Engineer: A histidine on a short strand, near acidic and greasy patches of helix, marks this site on a helix-turn-helix domain-containing protein from Ruegeria sp. The binder is an antibody Fv.

Target sequence: MSLRDLLPLSLREVADHAGAHIACAVALEFGGTVWRVPSHKTHPDAVRLRDLVGEAPVITLTLTLGGHSLDVPLARRAVVRWLAERGMGTTAIAARLHMTRSTVRRYMREGRG

Starting Fv: VH: EVQLQESGPSLVKPSQTLSLTCSVTGDSVNSGFWSWIRKFPGNKLEYMGYIFYTGSTNYHPSLKSRISITRDTSKNQYYLQLNSVTTEDTATYYCARTLPSYWGQGTSVTVSS VL: DIVLTQSPATLSVTPGDSVSLSCRASQSIYTVLHWYQQKSHESPRLLIKYASQRESGIPSRFSGSGSGTDFTLSINSVETEDFGMYFCQQNRPGTYTFGGGTKLEIK

Co-folded model of the target and the binder:
């Protein structure tokens, strides 16, 4: 099951336009908010995303979705898998996302389908 | 599977309003971008506009004064309304989601007295 | 308003030939450029997204390149099923446009 398939529908728009990795970064950084997508790569939010996923997906995001407001879900299943794929251990993921280690391990098993 | 189907009149008189319906199955019009695109005689495509899942719209500048795209989320449909049509509006009309790419089969509309 | 100019308007080729189709944007669109194929009596079919990313199920003989203002769709060894119209499309917010199209026809 791909990262895209784990994402809630609103973040699949980000994944389909700019990639699944930046969609997960958006969830990590802005989850639980109504978020206005930056229109320029120099916007502070764009810089934060660039530091996580590189410049190319950020430029694409600003040029396809810039100026639109998104209801950004927490997308914890997708974010857990994405952070694990980046090499983050269960304890660090749990601390970062304010989850129990057992819940993180369960989400990692669910996404391996 | 996502499917889109256009419906509406095949013949409209000049100065009248062209009204088309797109019925969507397998996906929700309350998620993503939902477009109207037309193909003129001579195989030219024109992107007419879209409605985003938030309800915001964007229209081709040449149509802005006479186009309206709306939706009914309870019926999972979205609509095209083109006012004050002329023979130049004779075309095949498509409802579409361009990314990910799903297209209706198209409906031929002739504007003639 | 972003104008996409496709050239040539028509390509006449024999199956087996390799071809390149051009799309030029009136201002930079980075890589936000997509290629569609439309055969007679069919709806458009997405071939290439974001200048170079082949859509799932599209044969490897199709490829795209370019960024900024100059983009190319290449078809390596044209097959009889490839004849039809080819359109480029860009989708920056508020300015979505199609190119005028290139007709690929049998010689």
């Amino acid at each position: 099951m791909s990262l895209r398939d784990l994402l809630p529908l609103s973040l699949r728009e980000v994944a389909d336009h700019a990639g699944a990795h930046i969609a997960c970064a958006v969830a990590l950084e802005f989850g639980g908010t109504v978020w206005r997508v930056p229109s320029h790569k120099t916007h502070p939010d764009a810089v934060r995303l660039r530091d996580l996923v590189g410049e190319a997906p950020v430029i694409t995001l600003t040029l396809t979705l810039g100026g639109h407001s998104l209801d950004v879900p927490l997308a914890r299943r997708a974010v857990v898998r994405w952070l694990a794929e980046r090499g983050m251990g269960t304890t660090a993921i749990a601390a970062r996302l304010h989850m129990t280690r057992s819940t993180v391990r369960r989400y990692m098993r669910e996404g391996r389908g | 599977e996502v499917q889109l189907q256009e419906s509406g009149p095949s013949l409209v008189k000049p100065s009248q309003t062209l009204s088309l319906t797109c019925s969507v199955t397998g996906d929700s019009v309350n998620s993503g971008f939902w477009s109207w695109i037309r193909k003129f005689p001579g195989n030219k495509l024109e992107y007419m506009g879209y409605i985003f899942y938030t309800g915001s719209t964007n229209y081709h500048p040449s149509l802005k004064s006479r186009i309206s795209i709306t939706r009914d989320t309870s019926k999972n449909q979205y609509y095209l309304q083109l006012n004050s049509v002329t023979t130049e509006d004779t075309a095949t009309y498509y409802c579409a989601r361009t990314l990910p790419s799903y297209w209706g089969q198209g409906t031929s509309v002739t504007v003639s007295s | 308003d972003i104008v996409l100019t496709q050239s040539p308007a028509t390509l006449s080729v024999t199956p087996g030939d390799s071809v390149s189709l051009s799309c030029r944007a009136s201002q930079s669109i980075y890589t936000v450029l997509h290629w569609y194929q439309q055969k007679s009596h069919e709806s458009p079919r997405l071939l290439i997204k974001y200048a170079s990313q082949r859509e799932s199920g599209i044969p490897s003989r199709f490829s795209g390149s370019g960024s900024g203002t100059d983009f190319t769709l290449s078809i390596n060894s044209v097959e009889t099923e490839d004849f039809g119209m080819y359109f480029c499309q860009q989708n920056r917010p508020g300015t979505y446009t199609f190119g005028g199209g290139t007709k690929l026809e049998i010689k």

Analyst: Every structure and binding effect here comes from prediction rather than measurement. Numbering runs sequentially along each chain. HC and LC mark the binder's heavy and light chains, and unmarked residues are the target's.

That histidine, H68, meets HC F33, HC Y50 and HC F52. HC R97 forms a salt bridge with E13, while the light chain covers I59, L63 and T64. Each trial builds on the best design so far, the reference.

Engineer: Could HC L99P with LC I29V, LC V32L and LC Q53T give a tighter hold?

Analyst: No, the predicted hold is looser. In the reference, HC L99 rests against D16 and H17, and LC V32 against L63 and T64. The variant has no reliable placement, so the cause stays open.

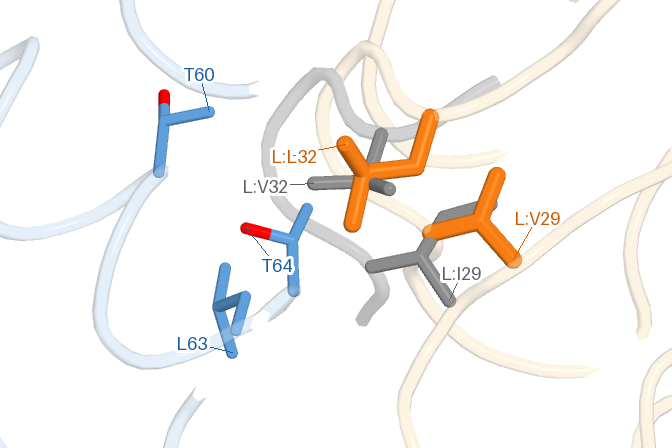
LC V32L and LC I29V near target T60, L63 and T64, with old side chains gray, new ones orange and target residues blue. Dashes in these pictures mark polar contacts in a single prediction; a bond that most other predictions lack is treated as absent in the text.

Engineer: Do HC Y53N and HC T54D compromise binding relative to the reference?

Analyst: No, they are a predicted improvement, and both carry forward. HC T54 only grazes S69, whereas the aspartate hydrogen-bonds to its backbone. HC position 53 stays peripheral, and HC F52 gains L65. Engaging the strand's backbone may help, though neither mutation is isolated.

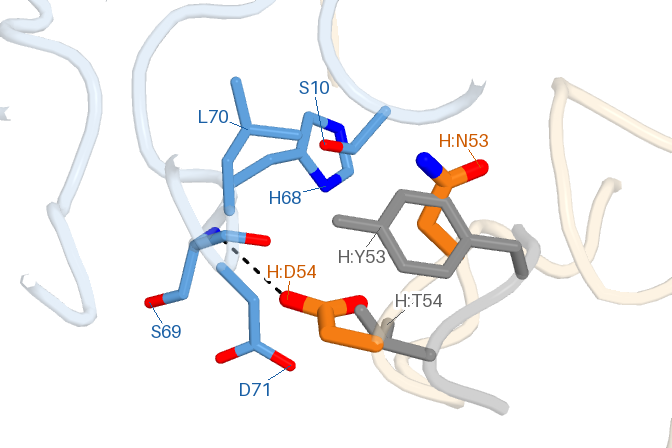
HC Y53N and HC T54D beside target S69, L70 and D71.

Engineer: Is binding preserved with HC F33N and HC L99Q?

Analyst: No, it is predicted to fall sharply. HC F33 lies against E13, H17, L65 and H68, while HC L99 makes only glancing contact. A small amide probably fills the ring's space poorly, but the variant cannot be placed with confidence.

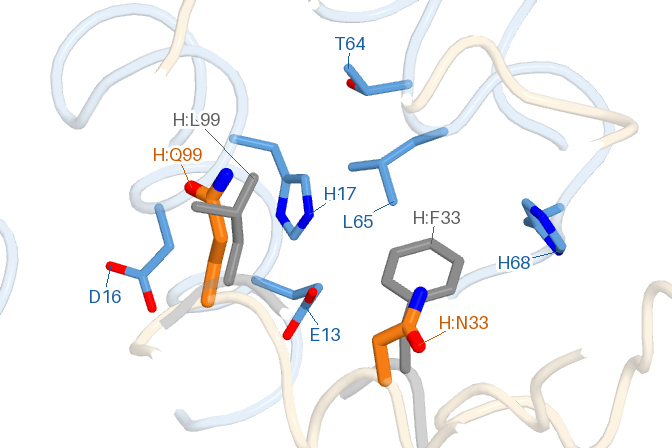
HC F33N and HC L99Q, laid onto the earlier design's pose, near target E13, H17, L65 and H68.

Engineer: Could HC F52Y tighten the hold?

Analyst: No, the modelled hold is far looser. The phenylalanine sits among E13, L65, H68 and L70. An added hydroxyl may lack room or a partner there, although there is no dependable pose to show it.

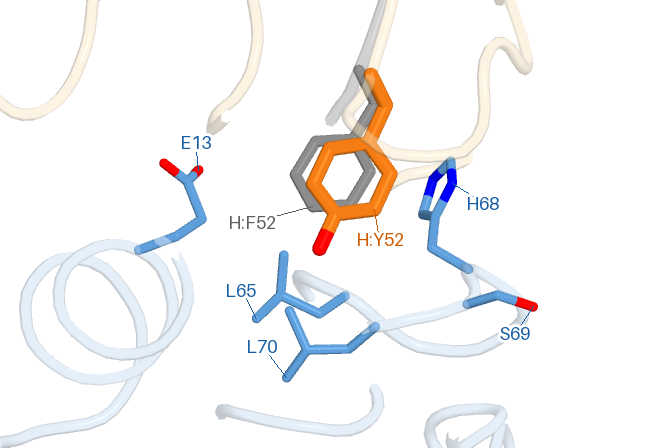
HC F52Y among target E13, L65, H68 and L70.

Engineer: Do HC D54R and LC Y50L compromise binding?

Analyst: No, computed binding improves, making this the reference. HC R54 trades the S69 backbone bond for contact with V34 and a salt bridge to D71. LC L50 loses the tyrosine's bond to the H17 backbone and only skims the surface. The new charge pair plausibly outweighs that loss.

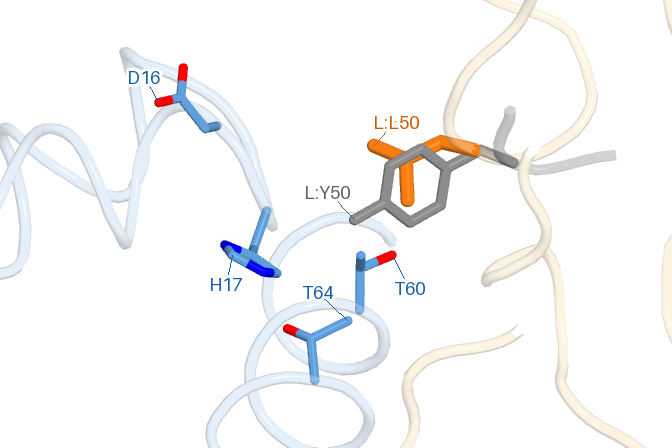
LC Y50L near target D16, H17 and T60.

Engineer: Is binding preserved with HC D27S, HC F33Y, HC S56Q and LC T31S?

Analyst: No, it is greatly reduced in the prediction. HC S27 loses L9, and LC S31 loses a faint contact with T60. HC Y33 gives up E13 and H68 while bonding to the T64 backbone, and HC Q56 bonds to the S69 backbone. New hydrogen bonds do not guarantee a better design.

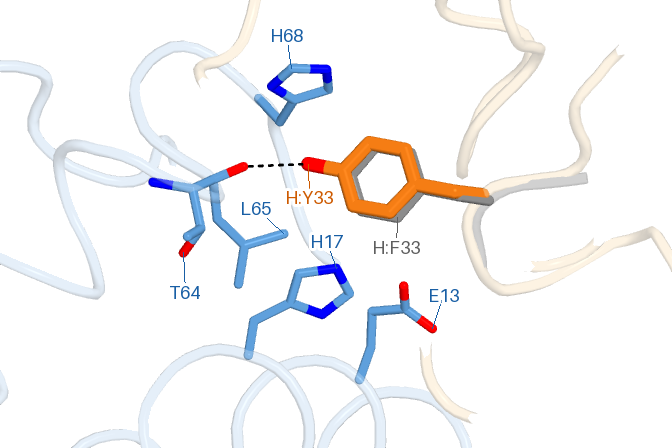
HC F33Y near target H17, T64, L65 and H68.

Engineer: Could HC F52L give a tighter hold?

Analyst: No, a looser one is predicted. Leucine keeps H68 but loses L70, and HC F33 loses H17. The smaller side chain seems unable to span the surface that the ring covers.

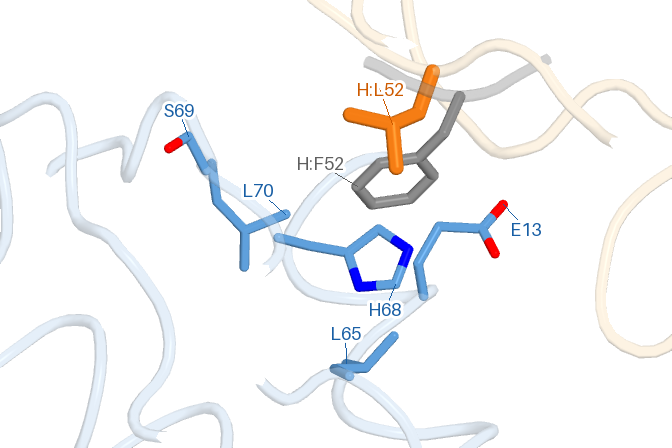
HC F52L beside target H68 and L70.

Engineer: Do HC L99H, HC P100H, LC N91V and LC R92F compromise binding?

Analyst: Yes, severely, by prediction. In the reference, the two HC residues cover D16 and H17, LC N91 hydrogen-bonds to H17, and LC R92 leans on L63. Valine's side chain cannot make that bond, but without a trustworthy pose no single mutation takes the blame.

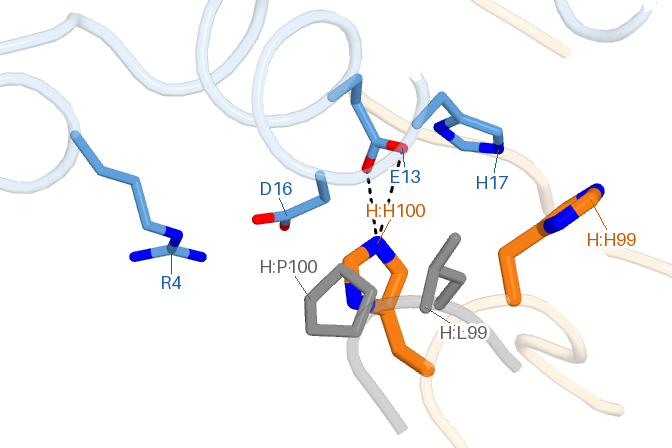
HC L99H and HC P100H near target D16 and H17.

Engineer: Is binding preserved in the HC F52W variant?

Analyst: Preserved and improved, the prediction says, so it becomes the reference. Tryptophan keeps H68 and L70 and adds E13, V14 and L65. HC F33 and LC P93 lose H68, but the HC F33 backbone bonds to E13. The broader ring appears to bridge helix and strand.

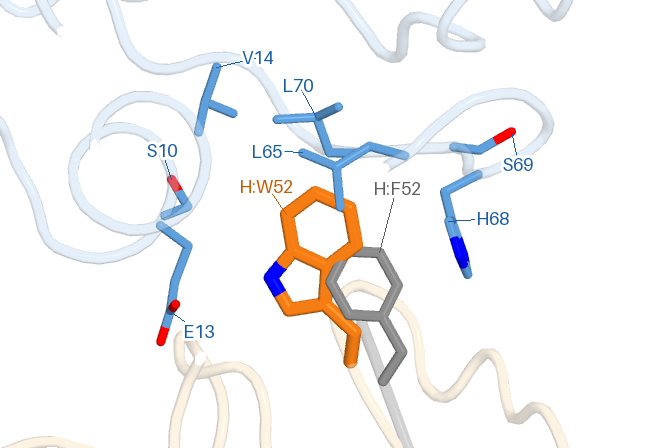
HC F52W among target E13, V14, L65, H68 and L70.

Engineer: Could HC L99F with LC E55M tighten the hold?

Analyst: No, the computed hold loosens. HC F99 meets H17 just as leucine does, and LC position 55 stays off the target. Despite gains elsewhere, HC F33 loses H17 and its E13 bond, and HC W52 loses E13, which may account for the decline.

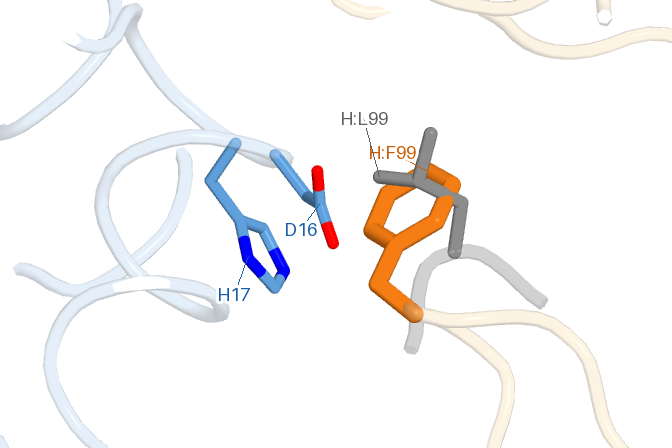
HC L99F beside target D16 and H17.

Engineer: Do HC N53Y, LC I29L, LC N91K and LC P93M compromise binding?

Analyst: No, predicted binding improves, and all four carry forward. The restored HC Y53 keeps the asparagine's L70 contact and D71 backbone bond, and adds a bond to the D71 side chain. HC W52 gains a bond to the S69 backbone. LC L29 and LC K91 are marginal, and LC M93 loses proline's contacts with L63 and T64. The strand bonds may explain the gain, but this trial cannot separate the mutations.

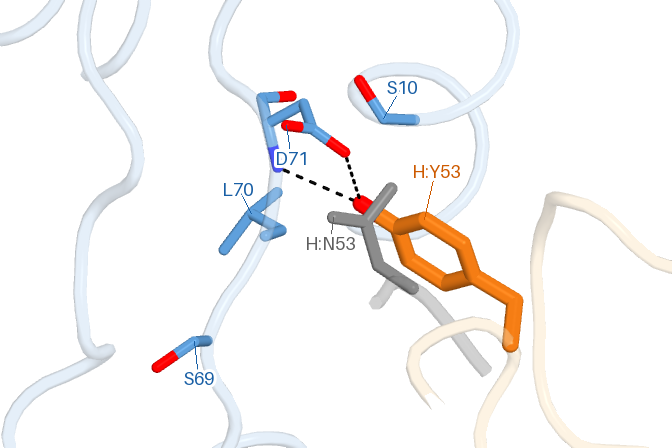
HC N53Y beside target S69, L70 and D71.

Engineer: Is binding preserved with LC Y30F and LC R92F?

Analyst: No, it is predicted to weaken. LC F30 keeps I59 but exchanges L63 for A56, while LC F92 meets L63 as arginine does. These contacts do not clearly explain the loss.

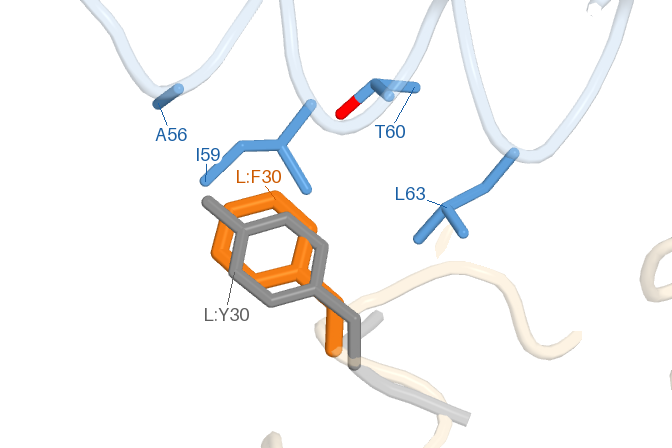
LC Y30F near target A56, I59 and L63.

Engineer: Could HC S56I give a tighter hold?

Analyst: No, the modelled hold is much looser. Serine brushes H68, while isoleucine finds no lasting contact. Nearby, HC W52 loses L65, HC Y53 its D71 backbone bond, and HC R54 its S69 contact. The extra bulk may unsettle the loop.

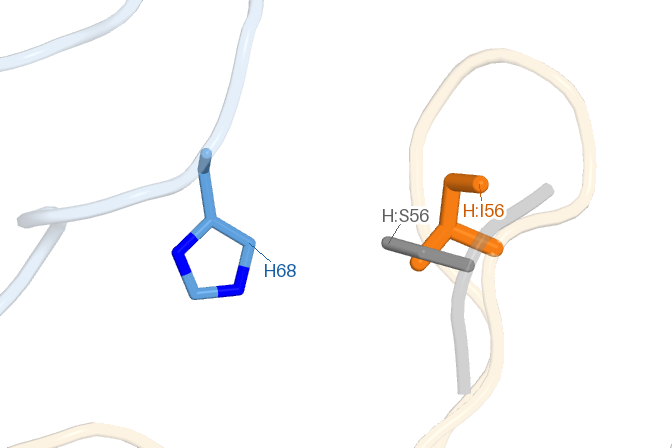
HC S56I near target H68.

Engineer: Do HC W52D and LC K91S compromise binding?

Analyst: Yes, the predicted loss is large. Tryptophan engages E13, L65, H68 and S69, whereas aspartate scarcely reaches H68. HC Y53 and HC R54 also lose their bonds to D71. LC position 91 stays marginal, so the missing ring is the likelier cause.

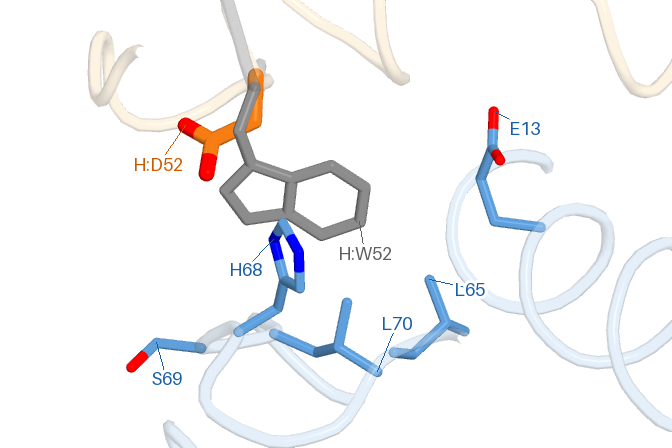
HC W52D among target E13, L65, H68 and S69.

Engineer: Is binding preserved with HC W52F, HC R54S, HC S101T and LC Y30D?

Analyst: No, computed binding drops steeply. The mutations shrink the central ring, remove the arginine paired with D71, and put a charge where LC Y30 meets the greasy I59 and L63. Any of these could hurt, and the variant's placement is uncertain.

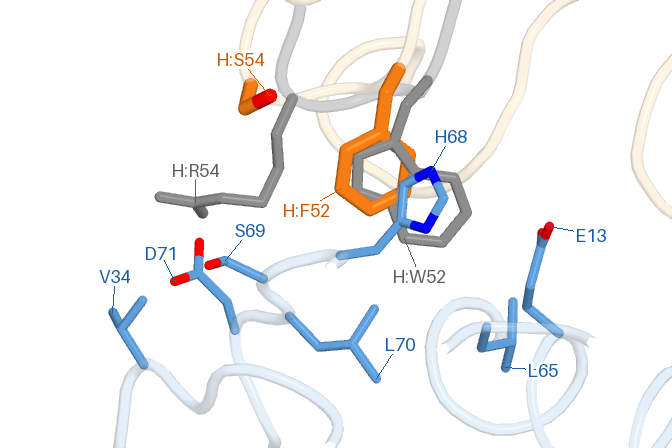
HC W52F and HC R54S near target L65, H68, S69 and D71.

Engineer: Could HC V29I with HC F33L tighten the hold?

Analyst: Yes, a tighter hold is predicted, and this becomes the reference. HC L33 gives up the ring's contacts with H17, L65 and H68, but its backbone bonds to E13. HC T98 also gains a bond to E13, while HC position 29 stays off the target. Together the mutations may let the loops settle closer to that glutamate.

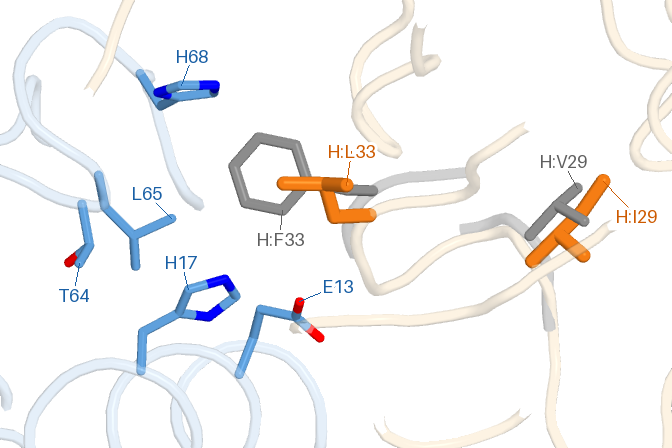
HC F33L and HC V29I with target E13, H17, L65 and H68.

Engineer: Does LC T31G compromise binding?

Analyst: Yes, predicted binding suffers. A light touch on T60 disappears, LC V32 loses L63, and LC L50 shifts from T60 to H17. LC K49 also nears the like-charged R4. Although HC S56 gains a bond to H68, glycine's flexibility may let the light chain slip.

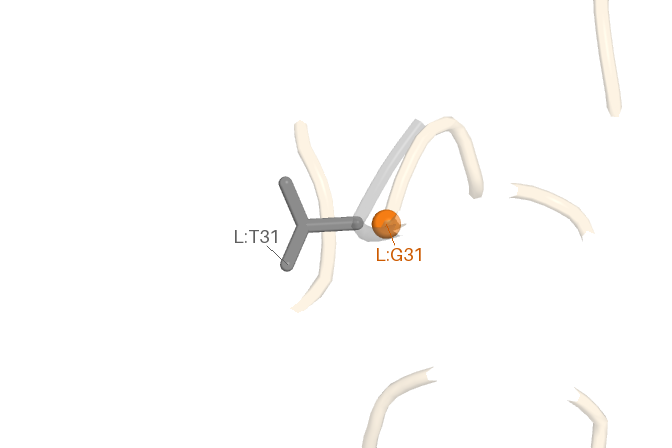
LC T31G, with the old binder laid onto the new pose and no target residue close enough to draw.

Engineer: Which design is best overall?

Analyst: The reference that gains HC V29I and HC F33L is predicted to bind far better than the start, with a confidently modelled interface. It also carries HC F52W, HC T54R, LC I29L, LC Y50L, LC N91K and LC P93M.

Final sequence: VH: EVQLQESGPSLVKPSQTLSLTCSVTGDSINSGLWSWIRKFPGNKLEYMGYIWYRGSTNYHPSLKSRISITRDTSKNQYYLQLNSVTTEDTATYYCARTLPSYWGQGTSVTVSS VL: DIVLTQSPATLSVTPGDSVSLSCRASQSLYTVLHWYQQKSHESPRLLIKLASQRESGIPSRFSGSGSGTDFTLSINSVETEDFGMYFCQQKRMGTYTFGGGTKLEIK

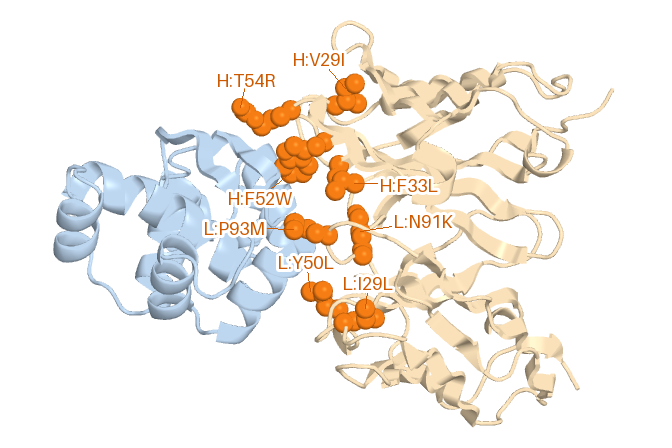
The whole final complex, with the target pale blue, the binder pale orange and side chains that differ from the start as orange spheres.

Engineer: What does this target want from a binder?

Analyst: The predictions most clearly favor tryptophan at HC 52, spanning E13, L65 and H68. Around it they favor polar partners: HC Y50 for H68, HC Y53 and positively charged HC R54 for D71, and HC R97, HC T98 and the HC L33 backbone for E13. HC L99 covers H17, while LC Y30 and LC V32 supply nonpolar surface around L63. Those surrounding choices rest on contacts and combined mutations, so they are less certain.

The predictions disfavor tyrosine or leucine at HC 52, isoleucine at HC 56 and glycine at LC 31. Aspartate at HC 52, polar groups at HC 33 and replacements for HC L99 or LC Y30 also fare poorly, though they appear only alongside other mutations.